# A minibinder for the methyltransferase RsmD

The target is the bacterial 16S rRNA (guanine(966)-N(2))-methyltransferase RsmD.

Target sequence: MRIVAGRHRGRRLRAPAGQATRPTADRVREALFSMLGSVHGQRVLDLFAGTGALGLEAVSRGAAAAVFVERSAPALAALGANVQALGLNPEQAEIRAQTVRAALRRARERGETYDLVLVDPPYGQASALGGELSDALPALLGPGARVVTESDRHAPIELALPVVLTRRYGDTVIAIHHPPGDPAPR

Starting binder: MLTKEEKERKRNRLLKEFDEDWKKKKDPEERLKLLILFMKFIGFTYNPKTGTFRASTPEELREVYGR

Structure prediction before any mutation:
């Protein structure tokens, strides 16, 4: 897998050890960021970072910073190697070796807000997450923020947030949401 | 001071060694120690209070390599 566009276009990303799956994520990532439009200057939260593919794509495309949440040591090692290989400034990437629940709780305690939240959980976890994320995310969303979910069409992530856009790419469903009460989608 | 190519070779070697060592360890505390060490060598400092890795300061990098 590689970064599709921006400052780091064409850079290959290392996968975690023992990863057997070879996703078609490059095409799906291109489509997702086309739907998002500009991410310039945005603060990004990548909740299931893995290799960092989504969050690093956002940074490559001009996002100001990404916070990566990941708990798996092989994934964290690959993520760290990928961040270091891109030569990012220290403020562009922060890696939180935490569960999603702990990371969201701590982010709320610190009063953090994000412009873009990326939700791409491992297969098999998606159906349990919707309620927990729906409860936790609104406090973390800045004005005009977007929440992106990527899930399997047979087990989609359903958030209690306004849906702006849903697209399907094979068995993958991408949905973009806005904060509750946001006046108009863009 | 390493060139961009030397950094890449070192990073690849360290990641391969991490993957091999990680597979041999089953204890979660030992696995965390391996990760912290690997991340330190590639320029990240662990904060145990928050469970985060941040980019190492120049002084911290010197302590890893300049001793």
């Amino acid at each position: 897998m590689r970064i599709v566009a921006g400052r780091h276009r064409g850079r290959r990303l290392r996968a975690p050890a023992g990863q057997a799956t070879r996703p078609t994520a490059d095409r799906v990532r291109e489509a997702l960021f086309s739907m998002l439009g500009s991410v310039h200057g945005q603060r990004v939260l990548d909740l299931f970072a893995g290799t960092g593919a989504l969050g690093l794509e956002a940074v490559s495309r001009g996002a100001a910073a990404a916070v990566f949440v990941e708990r798996s040591a092989p994934a964290l090692a690959a993520l760290g190697a990928n961040v270091q290989a891109l030569g990012l400034n220290p403020e562009q990437a922060e890696i939180r070796a935490q569960t999603v629940r702990a990371a969201l709780r701590r982010a709320r305690e610190r009063g953090e807000t994000y412009d873009l939240v990326l939700v791409d959980p491992p297969y098999g976890q998606a159906s349990a997450l919707g309620g927990e994320l729906s409860d936790a995310l609104p406090a973390l969303l800045g004005p005009g923020a977007r929440v992106v979910t990527e899930s399997d069409r047979h087990a989609p992530i359903e958030l209690a947030l306004p849906v702006v856009l849903t697209r399907r790419y094979g068995d993958t469903v991408i949905a973009i949401h806005h904060p509750p009460g946001d006046p108009a989608p863009r | 001071m390493l060139t961009k190519e030397e950094k890449e070779r070192k990073r690849n070697r360290l990641l391969k060694e991490f993957d091999e060592d990680w597979k041999k360890k089953k204890d979660p505390e030992e696995r965390l120690k391996l990760l912290i060490l690997f991340m330190k060598f590639i320029g990240f400092t662990y904060n145990p209070k928050t469970g985060t890795f941040r980019a190492s300061t120049p002084e911290e990098l010197r302590e890893v390599y300049g001793r």

Every structure and every change in binding described here comes from computation, not from measurement.

## Variant 1: G51K

Owing to G51K, the complex is predicted to strengthen. Position 51 lies in the binder's second strand and makes a backbone-to-backbone hydrogen bond with target Ala97, whether it holds glycine or lysine. The contacts therefore do not explain the gain. Glycine is very flexible and a poor strand former, so lysine may simply steady the strand. This variant becomes the incumbent, the best design so far, on which the next swap is made.

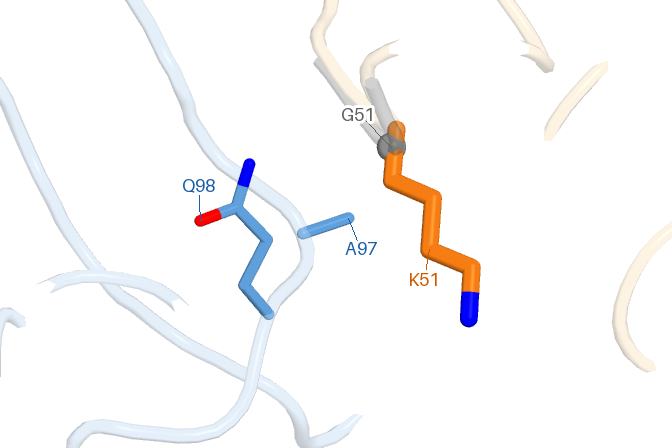
G51K near target Ala97 and Gln98, with the old side chain in gray, the new one in orange and target residues in blue. These views use one predicted model apiece and draw its polar contacts as dashes; the text goes by what most predictions agree on, which may be fewer bonds.

## Variant 2: F18L

As long as F18L is included, the binder is expected to underperform the incumbent by a wide margin. Phe18, in the binder's first helix, lies against target Ala73 and Ala77, whereas leucine only grazes Ala77. Further along that helix, binder Asn12 and Leu15 lose touch with target Arg14, and binder Arg11 with target Ala85. Alanines leave a shallow surface, and it probably takes a broad ring to cover it and seat the helix. Phe18 stays.

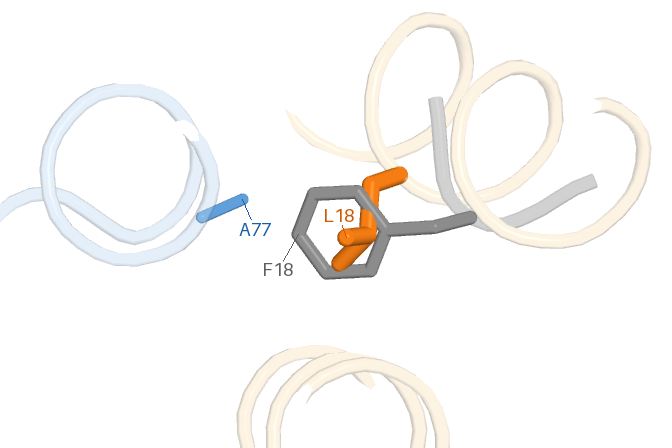
F18L beside target Ala77, with the old binder laid onto the new pose.

## Variant 3: I42A and F53Y

As a result of I42A and F53Y, much predicted affinity is lost. Ile42, in the binder's second helix, rests on target Gly80, while alanine scarcely reaches Gly80, Ala81 or Gln84. In the second strand, Tyr53 preserves the phenylalanine's backbone hydrogen bond to target Ile95 and its packing against Ile95 and Ala97. Binder Arg11 also loses its hydrogen bond to target Gln84. The thinner packing casts suspicion on I42A, but the swaps come together, and the new hydroxyl could carry a cost too. Neither is kept.

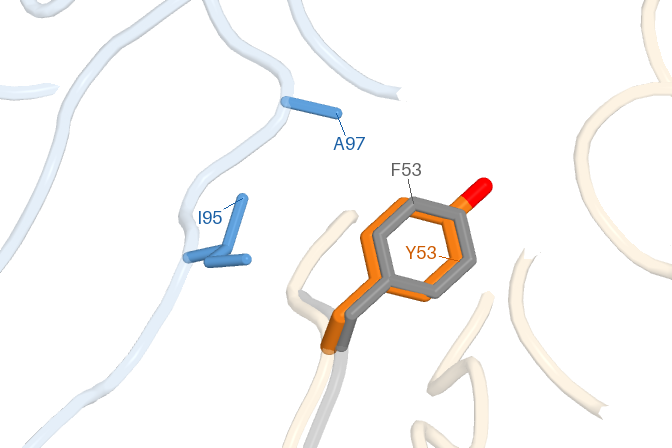
F53Y with target Ile95 and Ala97.

## Variant 4: R11K

Owing to R11K, the modelled complex weakens sharply. Binder Arg11, in the first helix, lies across target Ala81 and Ala85 and hydrogen-bonds to Gln84. Lysine merely leans on Gln84. Since both side chains are positive, charge alone is evidently not enough: arginine's reach and flat guanidinium group seem to suit this part of the target helix. The incumbent stands.

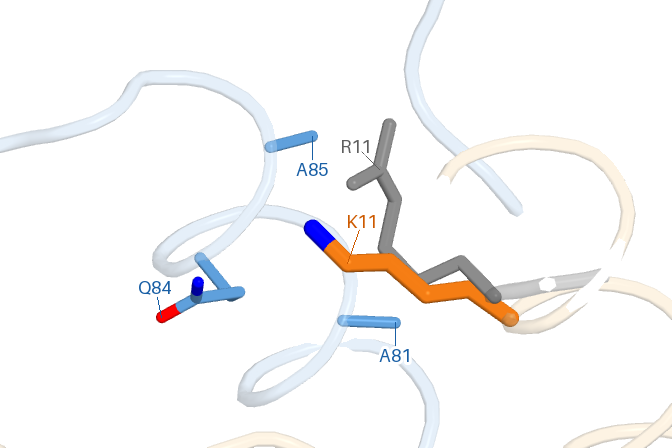
R11K with target Ala81, Gln84 and Ala85.

## Variant 5: W22F

As long as W22F is included, the binder is predicted to outbind the incumbent. Both rings, projecting from the binder's first helix, touch target Ala73 and Pro74, so the contacts offer no clear reason. A single ring may fit more comfortably against these small nonpolar residues than the bulky indole does. Phe22 joins Lys51 in the new incumbent.

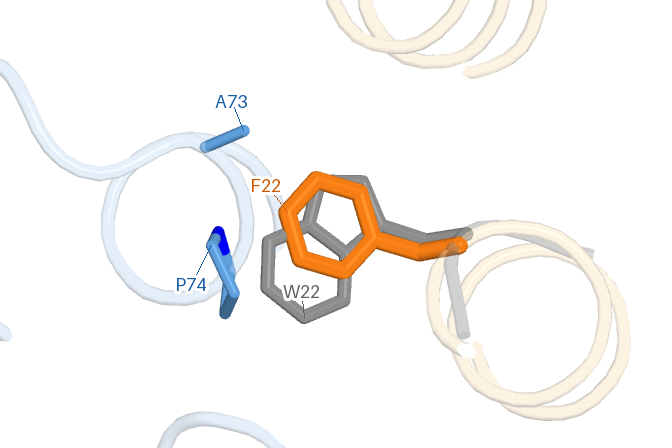
W22F with target Ala73 and Pro74.

## Variant 6: F22Y

As a result of F22Y, predicted affinity is neither gained nor lost to any notable degree. Tyrosine meets target Ala73 and Pro74 just as phenylalanine does, and its hydroxyl finds no partner on the target. This fits the idea that the six-membered ring does the work here. The incumbent keeps Phe22.

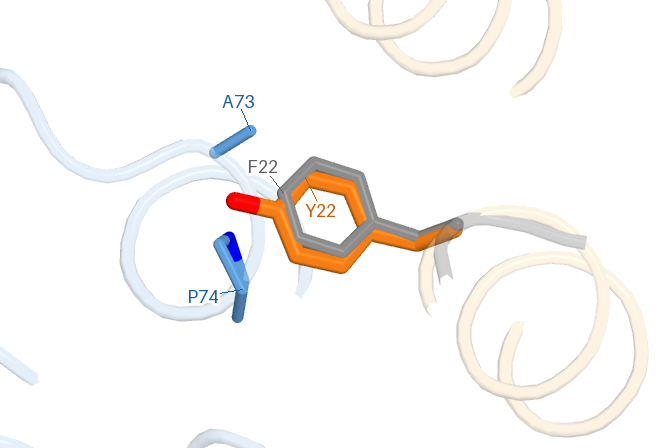
F22Y with target Ala73 and Pro74.

## Variant 7: K4E and N12W

With K4E and N12W, the modelled complex stays about as strong as before. Both positions are in the binder's first helix. Lys4 sits near the like charge of target Arg11, while Glu4 makes no lasting contact. Trp12 gives up asparagine's hydrogen bond to target Arg14 and spreads over Arg14, Ala81, Asn82 and Ala85.

Elsewhere, binder Leu15 reaches target Ala78, and target Gln84 trades its hydrogen bond with binder Arg11 for one with the backbone of binder Ile42. The gains and losses may cancel, and neither swap is carried forward.

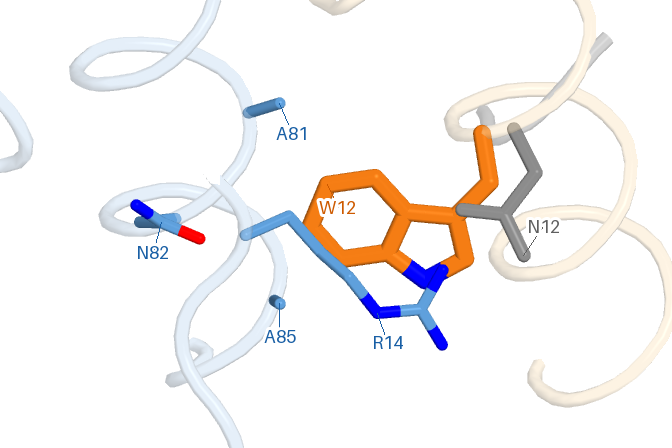
N12W with target Arg14, Ala81, Asn82 and Ala85.

## Variant 8: F18L and F44M

As long as F18L and F44M are included, the binder is expected to fall far short of the incumbent. Leu18 holds no stable contact where phenylalanine covers target Ala73 and Ala77. Phe44, in the binder's first strand, nestles among target Gly80, Val83 and Ile95, but methionine touches only Gln84. Binder Arg11 also lets go of target Gln84 and Ala85. F18L causes a large predicted loss on its own in variant 2, so this result says little about methionine. Both swaps are dropped.

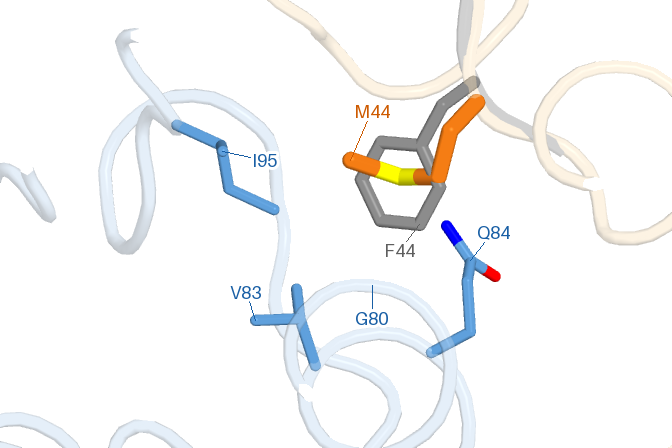
F44M with target Gly80, Val83, Gln84 and Ile95.

## Variant 9: N12D

As a result of N12D, computed affinity hardly moves. The hydrogen bond from the binder's first helix to target Arg14 becomes a salt bridge. That sounds like an upgrade, but charged groups must shed water to pair, which may use up the benefit. Asn12 remains.

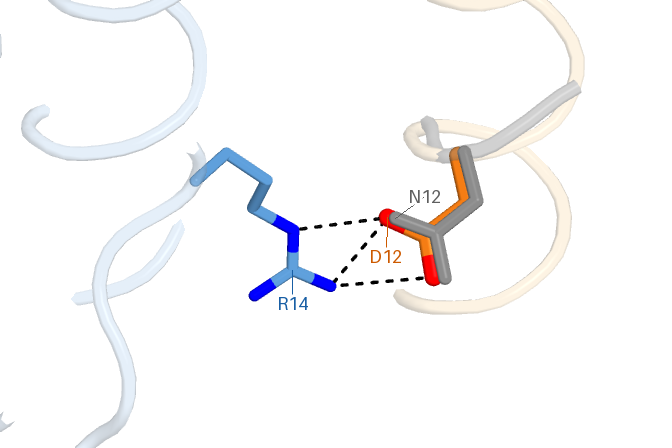
N12D with target Arg14.

## Variant 10: L15A

Owing to L15A, the complex is predicted to weaken greatly. Leu15, in the binder's first helix, spans target Arg14 and Ala77; alanine retains only the contact with Arg14. Binder Lys4 moves away from the like charge of target Arg11, but any relief is outweighed. A methyl group is probably too short to fill the space above the target helix. Leu15 is retained.

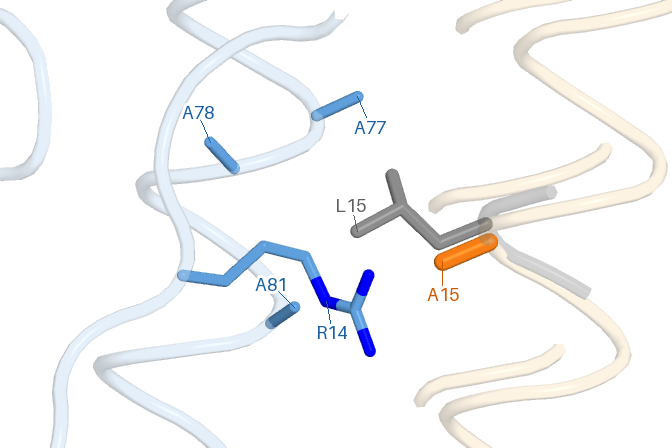
L15A with target Arg14, Ala77, Ala78 and Ala81.

## Variant 11: F18P

As long as F18P is included, the binder is expected to trail far behind the incumbent. Proline loses the ring's hold on target Ala73 and Ala77, and with no backbone NH it may also distort the first helix. The neighbours shift: binder Asp19 gains contacts with target Pro16 and the Ala17 backbone, and binder Phe22 reaches Ala77, but binder Arg11 parts from Ala81 and Gln84. As with leucine, the missing ring is a likely cause. Phe18 stays.

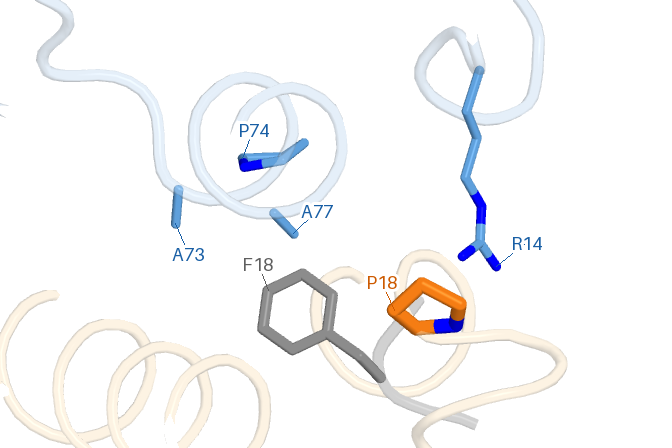
F18P with target Arg14, Ala73, Pro74 and Ala77.

## Variant 12: I42V

As a result of I42V, predicted affinity is lost. Isoleucine in the binder's second helix sits on target Gly80. Valine touches Gly80, Ala81 and Gln84, and the backbone of binder Phe41 gains a hydrogen bond to Gln84, so the contacts alone do not account for the loss. Glycine has no side chain to offer, and the longer isoleucine may fill the resulting hollow better, a reading that also fits the alanine in variant 3. Ile42 is kept.

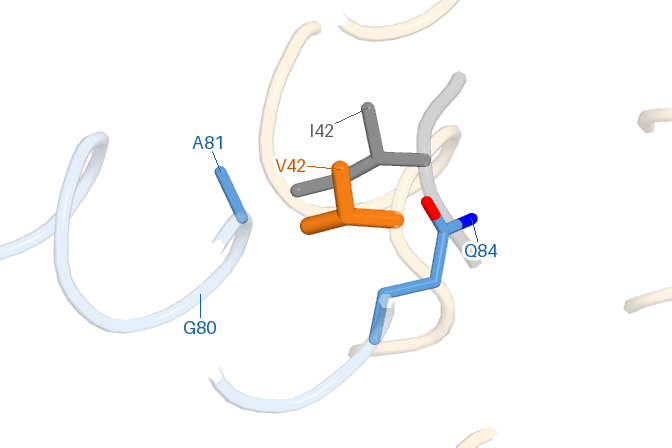
I42V with target Gly80, Ala81 and Gln84.

## Variant 13: T50S

With T50S, the modelled complex holds much as before. This binder loop residue hydrogen-bonds to target Gln98 through its backbone, which serine does equally well, so threonine's extra methyl seems unimportant. Binder Lys4 also drifts away from target Arg11, to no evident benefit. The incumbent is unchanged.

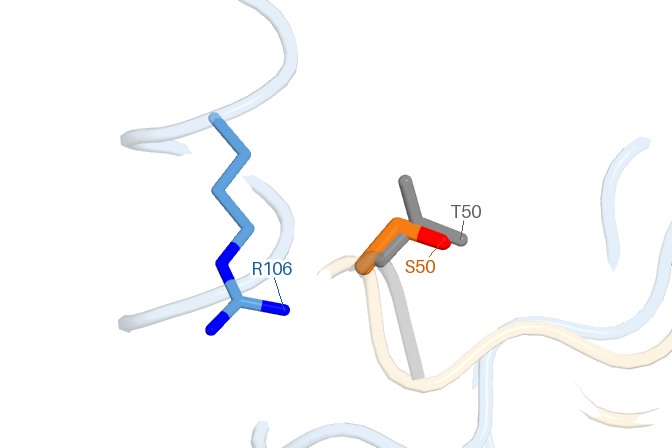
T50S with target Arg106.

## Variant 14: D19E

As long as D19E is included, the binder is predicted to track the incumbent closely. From the binder's first helix, either acid touches Ala17 in a target loop, and the extra methylene finds nothing new. Binder Lys51 no longer lies near the like charge of target Arg106, again without a clear gain. Asp19 stays in the incumbent.

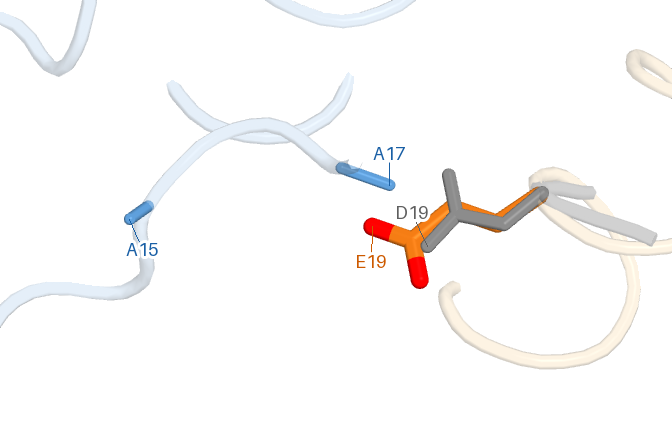
D19E with target Ala15 and Ala17.

## Variant 15: D19Y and A55F

As a result of D19Y and A55F, predicted affinity is gained. Where Asp19 touches only target Ala17, tyrosine lies against Pro16, Ala17 and Pro74 and hydrogen-bonds to the backbone of Pro74 and Ala78. In the binder's second strand, Ala55 meets only target Pro90, while phenylalanine also reaches Val83, Gln84 and Ala93.

Binder Glu8 now forms a salt bridge with target Arg11. Target Gln84 releases its hydrogen bond to binder Arg11 and bonds instead to the backbone of binder Ile42 and Gly43. Both rings plausibly help by covering nonpolar surface, though neither swap is tested alone. Both enter the new incumbent.

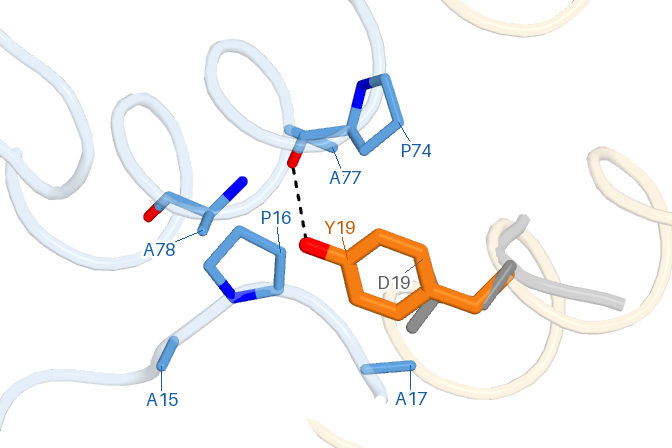
D19Y with target Ala15, Pro16, Ala17, Pro74, Ala77 and Ala78.

## Variant 16: F44L and F55V

With F44L and F55V, the complex is predicted to stay about as strong. On the binder's strands, Leu44 keeps target Gly80 and Gln84 but loses Val83 and Ile95. Val55 keeps Pro90 and adds Asn89, giving up Val83, Gln84 and Ala93. Binder Gly43 loses its hydrogen bond to Gln84.

Meanwhile, binder Tyr19, Met39 and Ile42 pick up target Ala77, Leu76 and Ala81, respectively, which may compensate. The two strand rings appear replaceable, hinting that Tyr19 matters more to the previous gain without proving it. The incumbent stands.

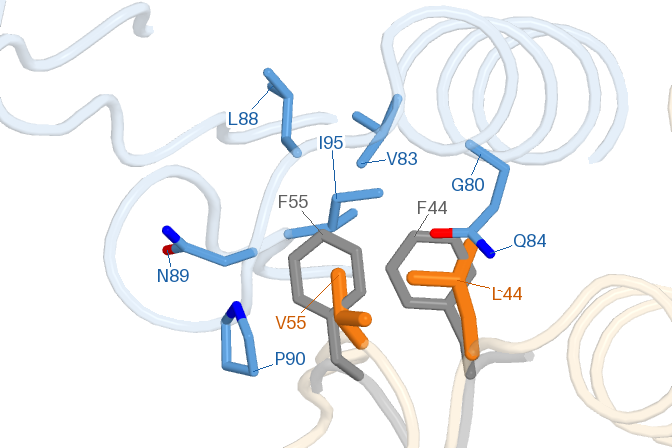
F44L and F55V with target Gly80, Val83, Gln84, Leu88, Asn89, Pro90 and Ile95.

## The best design

Variant 15 is the best overall. It carries G51K, W22F, D19Y and A55F, is predicted to bind far better than the starting design, and has a confidently modelled interface.

Final binder: MLTKEEKERKRNRLLKEFYEDFKKKKDPEERLKLLILFMKFIGFTYNPKTKTFRFSTPEELREVYGR

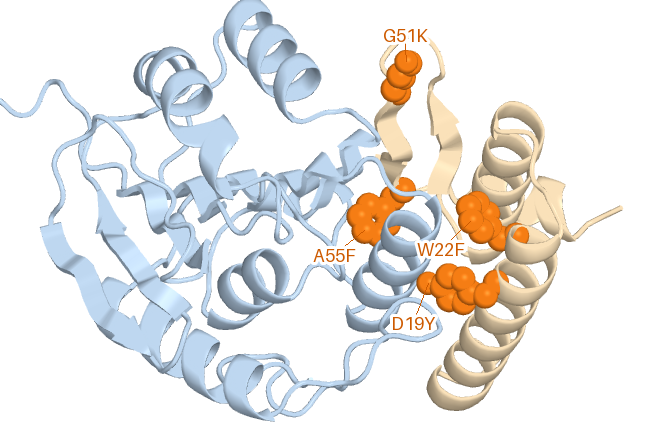
The whole final complex, with the target in pale blue, the binder in pale orange and side chains that differ from the start as orange spheres.

## What this target wants from a binder

The predictions favor substantial side chains over the target's alanine-rich helix, from Ala73 to Ala85. The clearest needs are binder Phe18 over Ala73 and Ala77, Leu15 between Arg14 and Ala77, Ile42 over Gly80, and Arg11 against Gln84 and Ala85. Binder Leu35, Phe38 and Met39 line the same helix but are untested. At binder position 22, phenylalanine or tyrosine is favored over tryptophan.

The models also pair the binder's second strand with target Ile95 and Ala97 through backbone hydrogen bonds, and prefer lysine to glycine at binder position 51. They favor Tyr19, between target Pro16 and Pro74, together with Phe55, although leucine at 44 with valine at 55 serves about as well as the two phenylalanines.

Binder positions 4, 12 and 50 look tolerant of the swaps tried, and simply adding a salt bridge at 12 brings no predicted gain. The changes to avoid are smaller side chains at 15, 18 or 42, proline at 18, and lysine in place of arginine at 11.